What the HC and LC of an antibody meet on ComFB

The surface that the binder covers on the competence protein ComFB, from Gammaproteobacteria, is mostly helical and rich in charge. Arginines and lysines lie close to glutamates and aspartates, while a tyrosine, leucines and a nearby loop proline offer less polar footing. The binder is an antibody Fv, with a heavy chain (HC) and a light chain (LC). The target sequence, which may be one domain of the protein, and the starting antibody are these.

Target, ComFB: MVLRDTFMFEYEPTFSTDDLLNVSEVIVLSEIERLRQENHPDLPQTDIGLQDVAAIALNNMPPKYICSPIDKASPGEELRKEMDDLRRYARRQILKAIKRVKAHPHD
Starting design: VH: QVQLQQPGAELVKPGASVKLSCKASGYTFIYLDLHWVKQRPGRGLEWIGRIDPHKGTIKYNEKFKSKATLTVDKPSSTAYMQLSSLTSEDSAVYYCARDIDGLFPEYDYWGQGTTVTVSS VL: QAVVTQESALTTSPGETVTLTCRSSTGAVTTSHSVNWVQEKPDHLFTGLIGGTSNRFPGVPARFSGSLIGNKAALTITGAQTEDEAIYFCALASEYRAVFGGGTKLTVL

Predicted structure:
Amino acid sequence: MVLRDTFMFEYEPTFSTDDLLNVSEVIVLSEIERLRQENHPDLPQTDIGLQDVAAIALNNMPPKYICSPIDKASPGEELRKEMDDLRRYARRQILKAIKRVKAHPHD
Amino acid sequence: QVQLQQPGAELVKPGASVKLSCKASGYTFIYLDLHWVKQRPGRGLEWIGRIDPHKGTIKYNEKFKSKATLTVDKPSSTAYMQLSSLTSEDSAVYYCARDIDGLFPEYDYWGQGTTVTVSS
Amino acid sequence: QAVVTQESALTTSPGETVTLTCRSSTGAVTTSHSVNWVQEKPDHLFTGLIGGTSNRFPGVPARFSGSLIGNKAALTITGAQTEDEAIYFCALASEYRAVFGGGTKLTVL
């Protein structure tokens, strides 16, 4: 298992986690992809650089977990409004992360 | 509905401190920044500072850095501004305002303002 | 530091188009600024109208529009109403900060 190459965990889940979703993670990764497709001039073009931006942004996001298949597929109006606010917050964290990675590149 | 609730008035003595509150409702408090603004008659509006309620990070207008202290209480969805060493120059209306962008502020909802009167 | 300047007062009539302006002492107001327009009605009733220079907040009447005109930001009220009599502040936003203008008192007669 590639994820486990450097870490050892005593217990691994045997229950399904397929419906456990962090909305903040989905939003951040989606917004970074949008910036890639728009050719944002300061966005790193390497996977390492993109991962650095994502990690910095995600570490500054509030968590928002959902596990309802209905909310995943068809969010209600209140969840949609919260997701819009969270997306705006995510955009701020991504722009700050881009500036930080540009100033201190790994590669 | 989004509301920012502020007390209407505070009467305080020179040299004292006052802690102004701004109770937010109708949205997720930690996702959006709150700003504080001072209004004196004939002087327009002065930006005091902002706080990110999730991270607790603050930016102050340099003019207010030794006067104002911004805090939040996440469980009560309440932002606070403490004003210290009050003088007559601090008599004003103080507003909290919601910022929906966070990086380049966009103020959609405002509190009703708290009138602070500093009298001898 | 930037000083943001607005007309001190303007008078218009119901149905007329009026434009309020907002300029910076440090140069032209450009797309690098994020301009806010805020309405103050009696007793300290503040309502956000426009953010991001031209974006109306939900619930704000369509007669309010924000733009850049020449070197200034502008708030245009197309077909002014008597209830639009108010004080209007602009703010120039930059990273985390804002600088407010002195406000324009709009009278609708």

Every structure and outcome here comes from a prediction model, not from a laboratory measurement. Residues are numbered sequentially along each chain, not by an antibody scheme. Each variant is compared with the incumbent, the best design so far, which at first is the starting antibody.

What follows from tryptophan in place of Tyr31 and arginine in place of Asp33, both in HC CDR1, together with alanine in place of Tyr96 in LC CDR3? The variant underperforms the incumbent by a wide margin in silico. In the incumbent, Tyr31 lies against target Pro62, Glu82, Asp85 and Leu86 and hydrogen-bonds to Glu82, Asp33 forms a salt bridge with target Arg92, and LC Tyr96 rests on target Lys96. The model finds no reliable placement for the variant. One likely problem is that Arg33 brings positive charge towards Arg92, but the three substitutions cannot be separated.

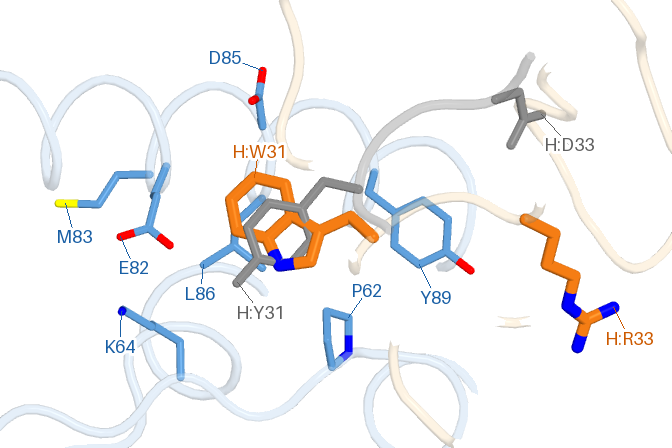
Close-up of tryptophan in place of HC Tyr31 and arginine in place of HC Asp33, with the old side chains gray, the new ones orange and target residues including Pro62, Glu82, Asp85 and Leu86 blue. Each close-up shows one of several predicted models, with close polar atoms joined by dashes; the text counts only contacts that most of the models share.

How does methionine fare in place of Asp52, in HC CDR2? This single substitution is predicted to be strongly damaging. Asp52 touches and hydrogen-bonds to target Tyr89 and forms a salt bridge with Arg92. With Met52 the pose is too uncertain to read new contacts. Methionine carries no charge, so it cannot pair with Arg92, which probably accounts for at least part of the loss.

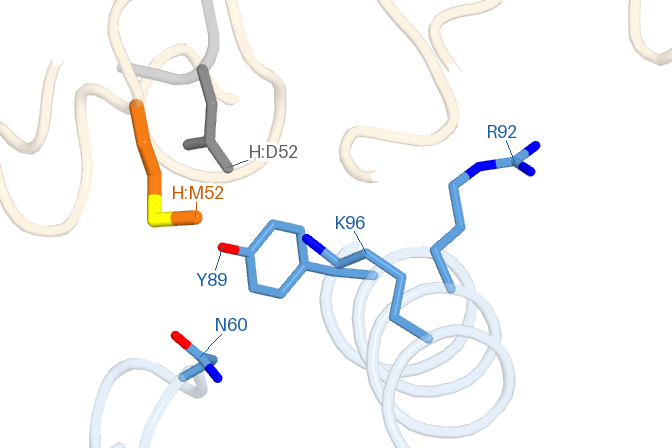
Close-up of methionine in place of HC Asp52, with target Asn60, Tyr89, Arg92 and Lys96.

Suppose leucine replaces His54 in HC CDR2 and also Pro105 in HC CDR3. Is the pair an improvement? It underperforms the incumbent in silico. His54 rests on target Pro62 and Tyr89, whereas Pro105 has no steady target contact. The variant's pose is not dependable, and the contacts do not say which leucine is at fault.

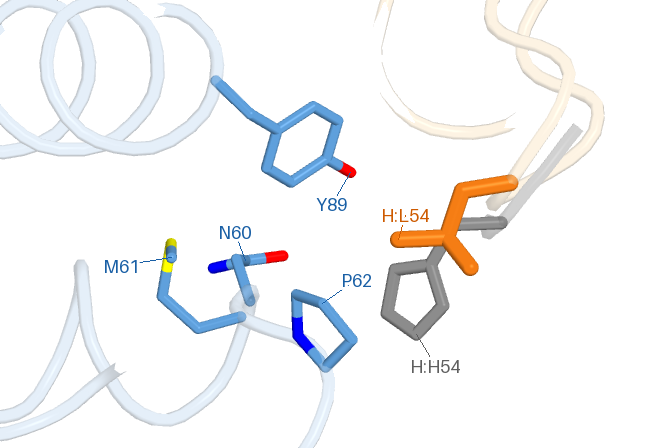
Close-up of leucine in place of HC His54, with target Asn60, Met61, Pro62 and Tyr89.

Next come glutamate in place of Thr28 in HC CDR1, and valine in place of Gly102 and isoleucine in place of Leu103 in HC CDR3. What is the combined effect? The variant falls far behind the incumbent in silico. Thr28 only grazes target Glu82, Gly102 makes a hydrogen bond to Arg92 through its backbone, and Leu103 sits against Arg92 and Leu95. None of these can be traced in the variant, whose placement is unreliable. Glu28 may bring unwelcome negative charge near Glu82, though the other two substitutions could matter as much.

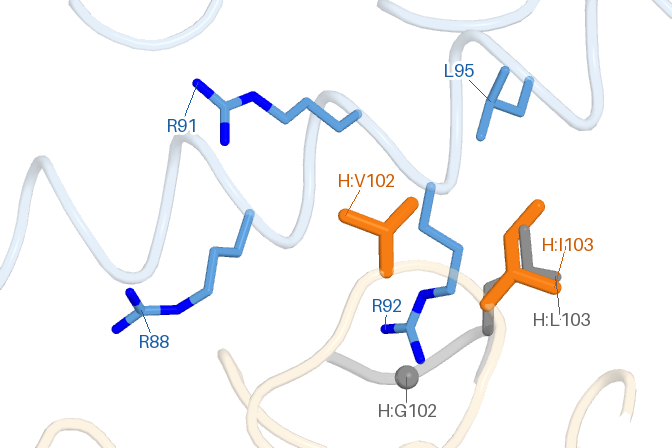
Close-up of valine in place of HC Gly102 and isoleucine in place of HC Leu103, laid onto the earlier design's pose, with target Arg88, Arg91, Arg92 and Leu95.

Now take phenylalanine in place of Leu32 in HC CDR1, with glutamate in place of Asp52 and leucine in place of His54 in HC CDR2. Does this trio gain or lose? It outperforms the incumbent in silico and becomes the new incumbent. Leu32 touches only target Asp85, while Phe32 reaches Arg88 as well. Glu52 keeps the hydrogen bond to Tyr89 and the salt bridge with Arg92, and Leu54 keeps the contacts with Pro62 and Tyr89. Thr28 gains contact with Asp85 and hydrogen bonds to it, one through its backbone. In exchange, Tyr31 loses its packing against Glu82, and Leu103 its contact with Leu95. Glutamate preserves the acid's charge, which plausibly explains why Arg92 stays paired, but the gain belongs to the trio. Leu54, part of a losing pair earlier, is evidently acceptable in this company.

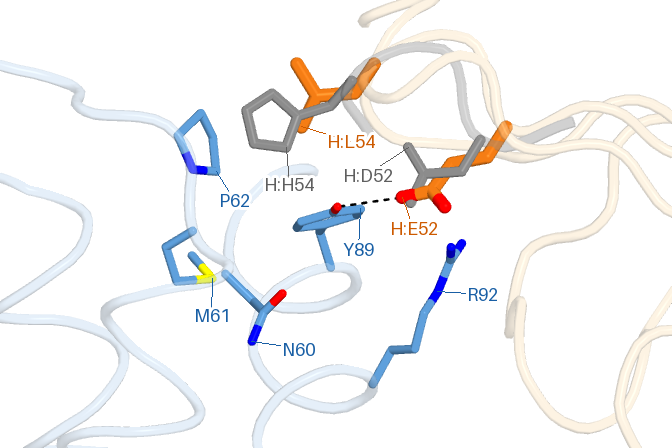
Close-up of leucine in place of HC His54 and glutamate in place of HC Asp52, with target Asn60, Met61, Pro62, Tyr89 and Arg92.

What does phenylalanine do in place of Ile100, in HC CDR3? Alone, it is predicted to be damaging, and the incumbent stays. Ile100 only skims target Arg88, and Phe100 makes firmer contact there. Tyr31 also reaches Tyr89, Leu103 regains Leu95, and Lys55 hydrogen-bonds to Gln93 instead of the backbone of Asn60. However, HC Glu52 loses its salt bridge with Arg92, and LC Glu95 loses its own with Lys99. The larger ring may come at the expense of these charge pairs.

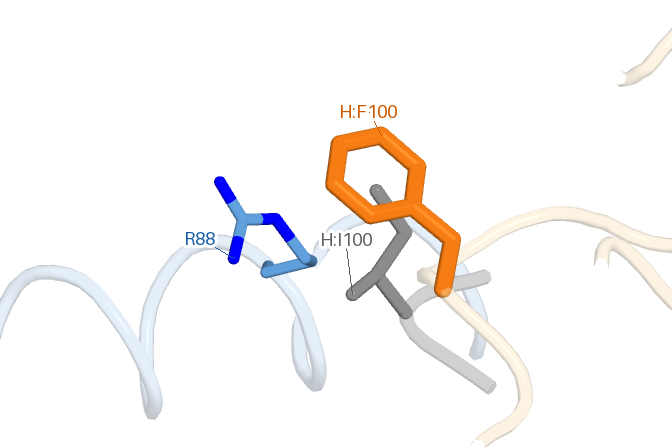
Close-up of phenylalanine in place of HC Ile100, with target Arg88.

Methionine in place of Leu34, in HC CDR1, and leucine in place of Phe104, in HC CDR3, both fall at positions without steady target contact. Can such a pair matter? It is predicted to be advantageous, and the variant becomes the incumbent. Neither new side chain touches the target steadily either. The one listed change is that Leu103 again rests on target Leu95. That contact may contribute, but it does not fully explain the result or show which substitution helps.

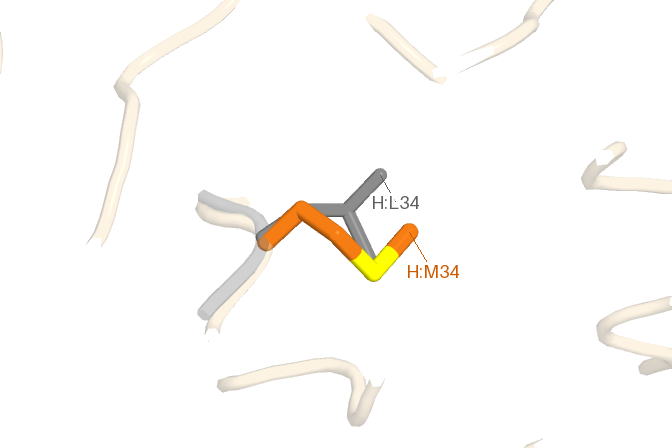
Close-up of methionine in place of HC Leu34, where no target residue is close enough to be drawn.

What if glycine takes the place of both Phe32 and Asp33 in HC CDR1, while valine replaces Leu54 in HC CDR2? The variant underperforms the incumbent badly in silico. Phe32 covers target Asp85 and Arg88, Asp33 pairs with Arg92, and Leu54 sits on Pro62 and Tyr89. The model gives no trustworthy pose after the substitutions. Glycine has neither a ring nor a charge to offer, a probable handicap at two contact positions, although Val54 may share the blame.

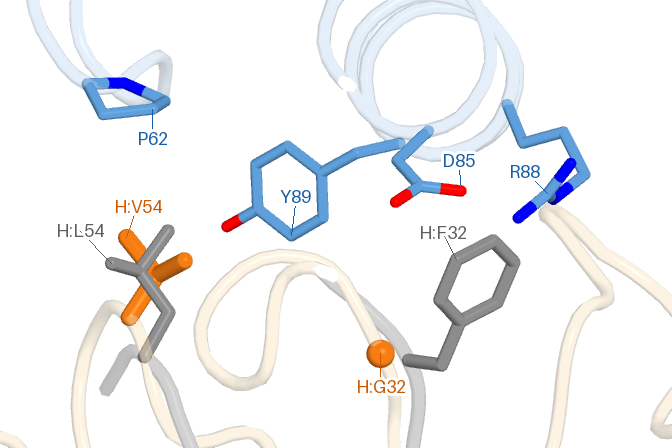
Close-up of valine in place of HC Leu54 and glycine in place of HC Phe32, with target Pro62, Asp85, Arg88 and Tyr89.

Consider glycine in place of Glu52, in HC CDR2, with aspartate in place of Gly102, in HC CDR3. Can negative charge be moved from one loop to the other? The exchange is predicted to be severely damaging. Glu52 gives up its hydrogen bond to target Tyr89 and its salt bridge with Arg92, and Gly52 has no steady contact. Asp102 lies against Arg92 and forms a salt bridge with Lys96, where Gly102 had only a marginal touch on Arg92. Tyr31 gains Tyr89 and LC Tyr96 gains Lys96, while Leu103 loses Arg92. The new charge pair apparently does not make up for the loss of Glu52.

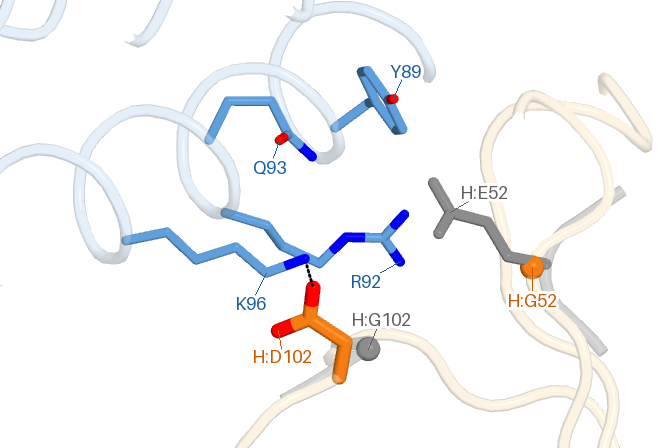
Close-up of aspartate in place of HC Gly102 and glycine in place of HC Glu52, with target Tyr89, Arg92, Gln93 and Lys96.

Does leucine in place of Gly26, at the edge of the interface in HC CDR1, change the ranking? Hardly: the substitution is predicted to be tolerated, level with the incumbent, which is kept. Gly26 makes a backbone hydrogen bond to target Lys81, and Leu26 has no steady contact. That bond therefore seems to carry little weight.

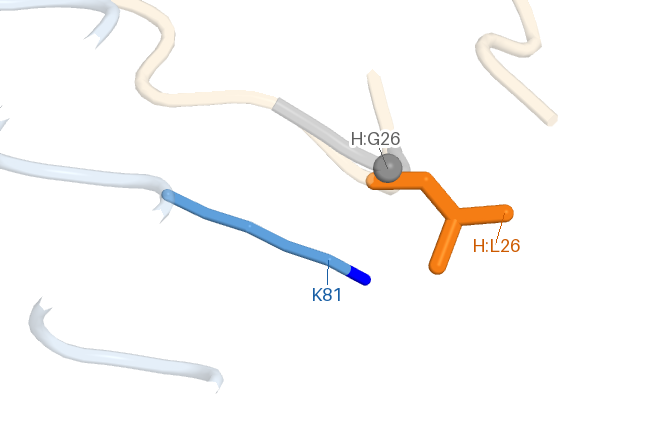
Close-up of leucine in place of HC Gly26, with target Lys81.

Three HC CDR1 substitutions now arrive together: serine in place of Gly26, arginine in place of Tyr31 and glutamine in place of Phe32. Where does this leave the design? Far behind the incumbent in silico. Gly26 contributes its backbone hydrogen bond to target Lys81, Tyr31 touches Pro62, Asp85 and Leu86 and hydrogen-bonds to Glu82, and Phe32 covers Asp85 and Arg88. The variant has no dependable pose. Losing two neighboring aromatic rings is a plausible cause, though no single substitution is isolated.

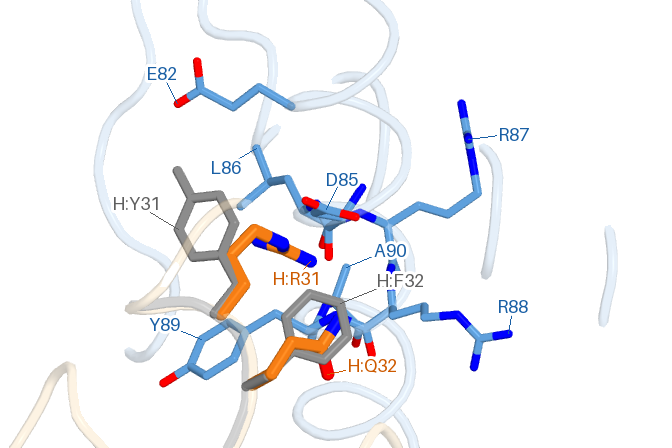
Close-up of arginine in place of HC Tyr31 and glutamine in place of HC Phe32, laid onto the earlier design's pose, with target Glu82, Asp85, Leu86, Arg88 and Tyr89.

In LC CDR3, what is the effect of glutamate in place of Tyr96? This lone substitution is predicted to be advantageous, and the variant takes over as incumbent. Tyr96 has only a glancing touch on target Lys96, and Glu96 has no steady contact at all. Elsewhere, HC Lys55 gains a hydrogen bond to Gln93, while HC Arg50 comes near Arg92, a pairing of like charges. Negative charge may suit the lysines and arginines in this region, but the contacts do not prove it.

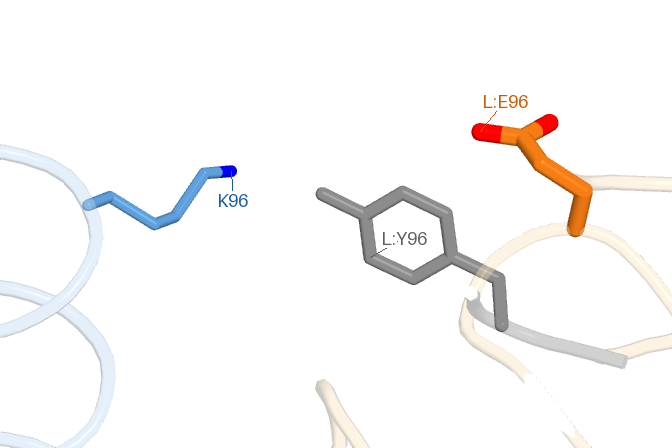
Close-up of glutamate in place of LC Tyr96, with target Lys96.

What becomes of HC CDR1 with aspartate in place of Tyr31 and serine in place of Asp33? The variant ranks far below the incumbent in silico, and the antibody adopts a different pose. Tyr31 gives up Pro62, Asp85, Leu86 and its hydrogen bond to Glu82. Asp31 instead hydrogen-bonds to Asn60, makes a backbone hydrogen bond to Lys96 and forms a salt bridge with Arg100. Ser33 has no steady contact where Asp33 paired with Arg92. Serine is uncharged and cannot restore that pairing, a likely part of the loss.

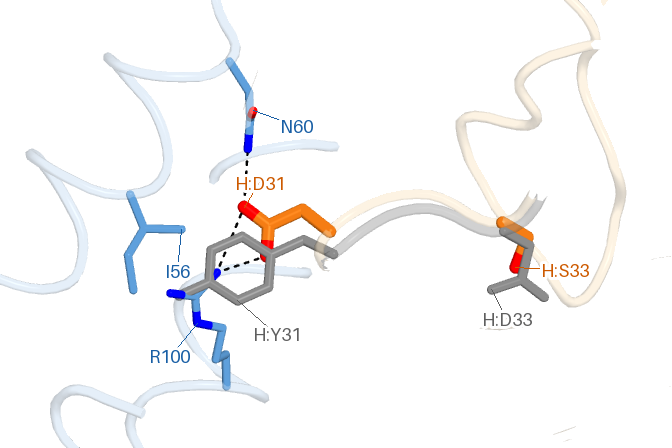
Close-up of aspartate in place of HC Tyr31 and serine in place of HC Asp33, with the old binder laid onto the new pose and target Ile56, Asn60 and Arg100.

How do threonine in place of Leu54 in HC CDR2, and phenylalanine in place of Ile100 and serine in place of Asp101 in HC CDR3, perform as a set? They are predicted to be very damaging together. Yet Thr54 still touches target Pro62 and Tyr89. Phe100 stays against Arg88 and adds a backbone hydrogen bond to it, as does Ser101, where Asp101 merely brushes Arg92. Tyr31 gains Tyr89, and Lys55 comes close to Lys96, a like charge. These contacts do not explain so large a drop. Phe100 also lost ground when tested alone, in an earlier incumbent.

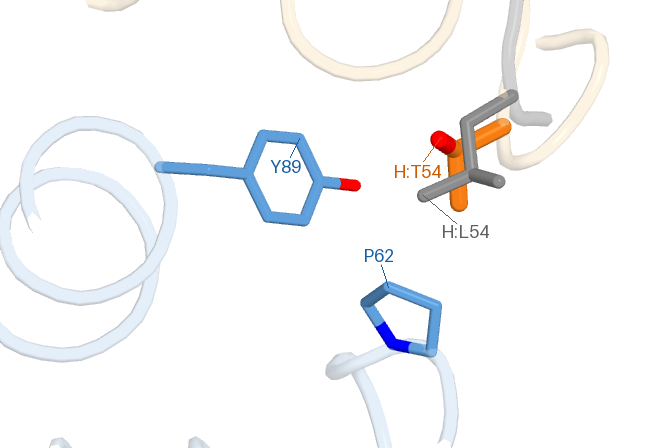
Close-up of threonine in place of HC Leu54, with target Pro62 and Tyr89.

Would glutamate in place of Asp33, in HC CDR1, and lysine in place of Leu54, in HC CDR2, be accepted? The variant underperforms by a wide margin in silico. Asp33 pairs with target Arg92, and Leu54 rests on Pro62 and Tyr89, but no confident placement shows what replaces these contacts. Glutamate keeps the charge but is longer, and lysine puts a charge where a nonpolar side chain sat. Either change of character could be harmful.

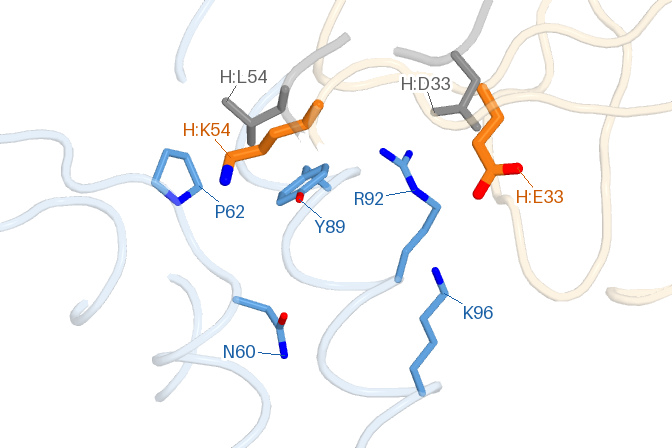
Close-up of lysine in place of HC Leu54 and glutamate in place of HC Asp33, with target Asn60, Pro62, Tyr89, Arg92 and Lys96.

What is the verdict on alanine in place of Leu54 in HC CDR2, with glutamate in place of both Asp101 and Leu103 in HC CDR3? The incumbent remains far ahead in silico. Ala54 loses target Pro62 and only just meets Tyr89. Glu103 trades contact with Arg92, Leu95 and Lys96 for a salt bridge with Lys99, while Glu101 makes a backbone hydrogen bond to Arg92. Thr28 gains Glu82 and Tyr31 gains Tyr89, but Tyr31 loses its hydrogen bond to Glu82, and Lys55 nears the like-charged Lys96. The new polar links seem not to repay the lost nonpolar contact.

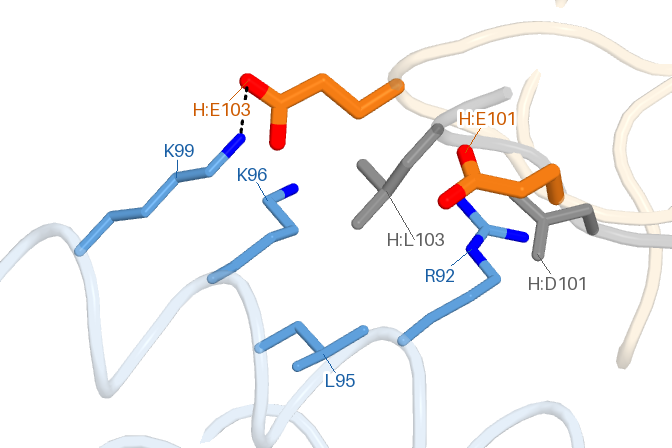
Close-up of glutamate in place of HC Leu103 and of HC Asp101, with target Arg92, Leu95, Lys96 and Lys99.

Finally, what of leucine in place of Tyr31, in HC CDR1, with glutamate in place of Asp101, in HC CDR3? The pair is predicted to be damaging, and the incumbent stands. Leu31 keeps target Pro62, Asp85 and Leu86 and adds Tyr89, but the hydrogen bond to Glu82 disappears. Glu101 gains a salt bridge with Arg88, and Leu103 loses Leu95. Leucine's side chain cannot hydrogen-bond, which may be why the broader contact is not enough.

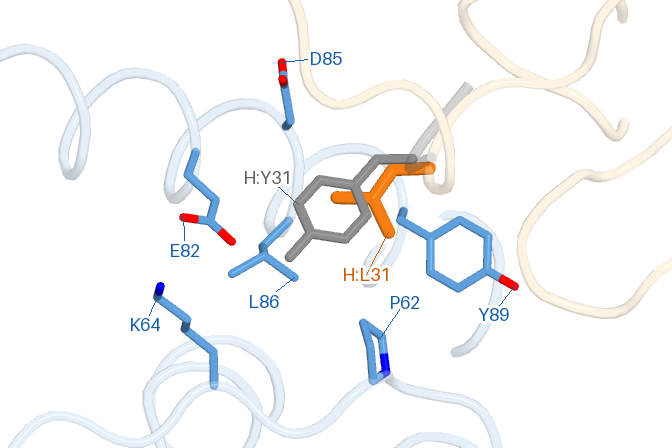
Close-up of leucine in place of HC Tyr31, with target Pro62, Glu82, Asp85, Leu86 and Tyr89.

The overall best is therefore the variant that brought in LC Glu96. Relative to the start it carries HC Phe32, Met34, Glu52, Leu54 and Leu104 as well, and it is predicted to be far better, with a confident interface.

Final design: VH: QVQLQQPGAELVKPGASVKLSCKASGYTFIYFDMHWVKQRPGRGLEWIGRIEPLKGTIKYNEKFKSKATLTVDKPSSTAYMQLSSLTSEDSAVYYCARDIDGLLPEYDYWGQGTTVTVSS VL: QAVVTQESALTTSPGETVTLTCRSSTGAVTTSHSVNWVQEKPDHLFTGLIGGTSNRFPGVPARFSGSLIGNKAALTITGAQTEDEAIYFCALASEERAVFGGGTKLTVL

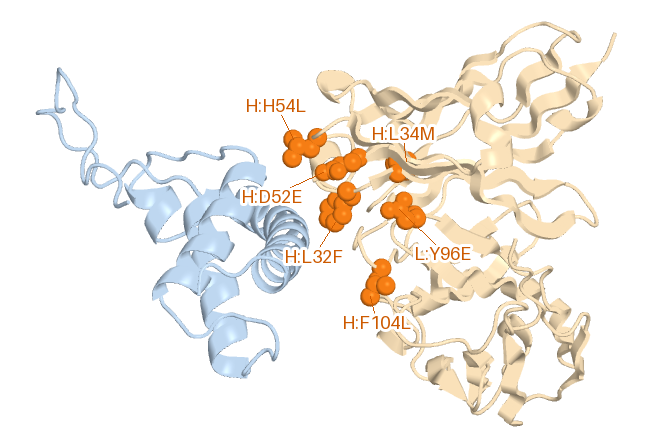
The whole final complex, with the target pale blue, the binder pale orange and the side chains that differ from the start shown as orange spheres.

What, then, does this target want from a binder? The predictions favor acids facing Arg92. At HC 52, glutamate serves well within a winning trio, while methionine alone is strongly damaging. At HC 33, aspartate is the safe choice: arginine, glycine, serine and even glutamate all appear in heavily losing variants, though never alone. HC 31 favors tyrosine, which combines broad contact with a hydrogen bond to Glu82; tryptophan, arginine, aspartate and leucine all sit in losing combinations. Beside it, HC 32 favors phenylalanine across Asp85 and Arg88, with glycine and glutamine doubtful.

Nonpolar side chains suit two further places. Leucine at HC 54 covers Pro62 and Tyr89, though its first appearance, alongside Leu105, lost; valine, threonine, lysine and alanine appear only in heavily losing groups. Leucine at HC 103 meets Arg92, Leu95 and Lys96, and neither isoleucine nor glutamate has a favorable result there. Isoleucine at HC 100 is preferable to phenylalanine, whose extra contact brings no predicted benefit. On LC, glutamate at 96 is favored even without a steady contact, near LC Glu95, which pairs with Lys96 in the final design. HC 26 looks forgiving, at least of leucine. The things to avoid are positive charge facing Arg92, loss of the acid at HC 52, and the assumption that a new contact or salt bridge makes up for a disrupted one.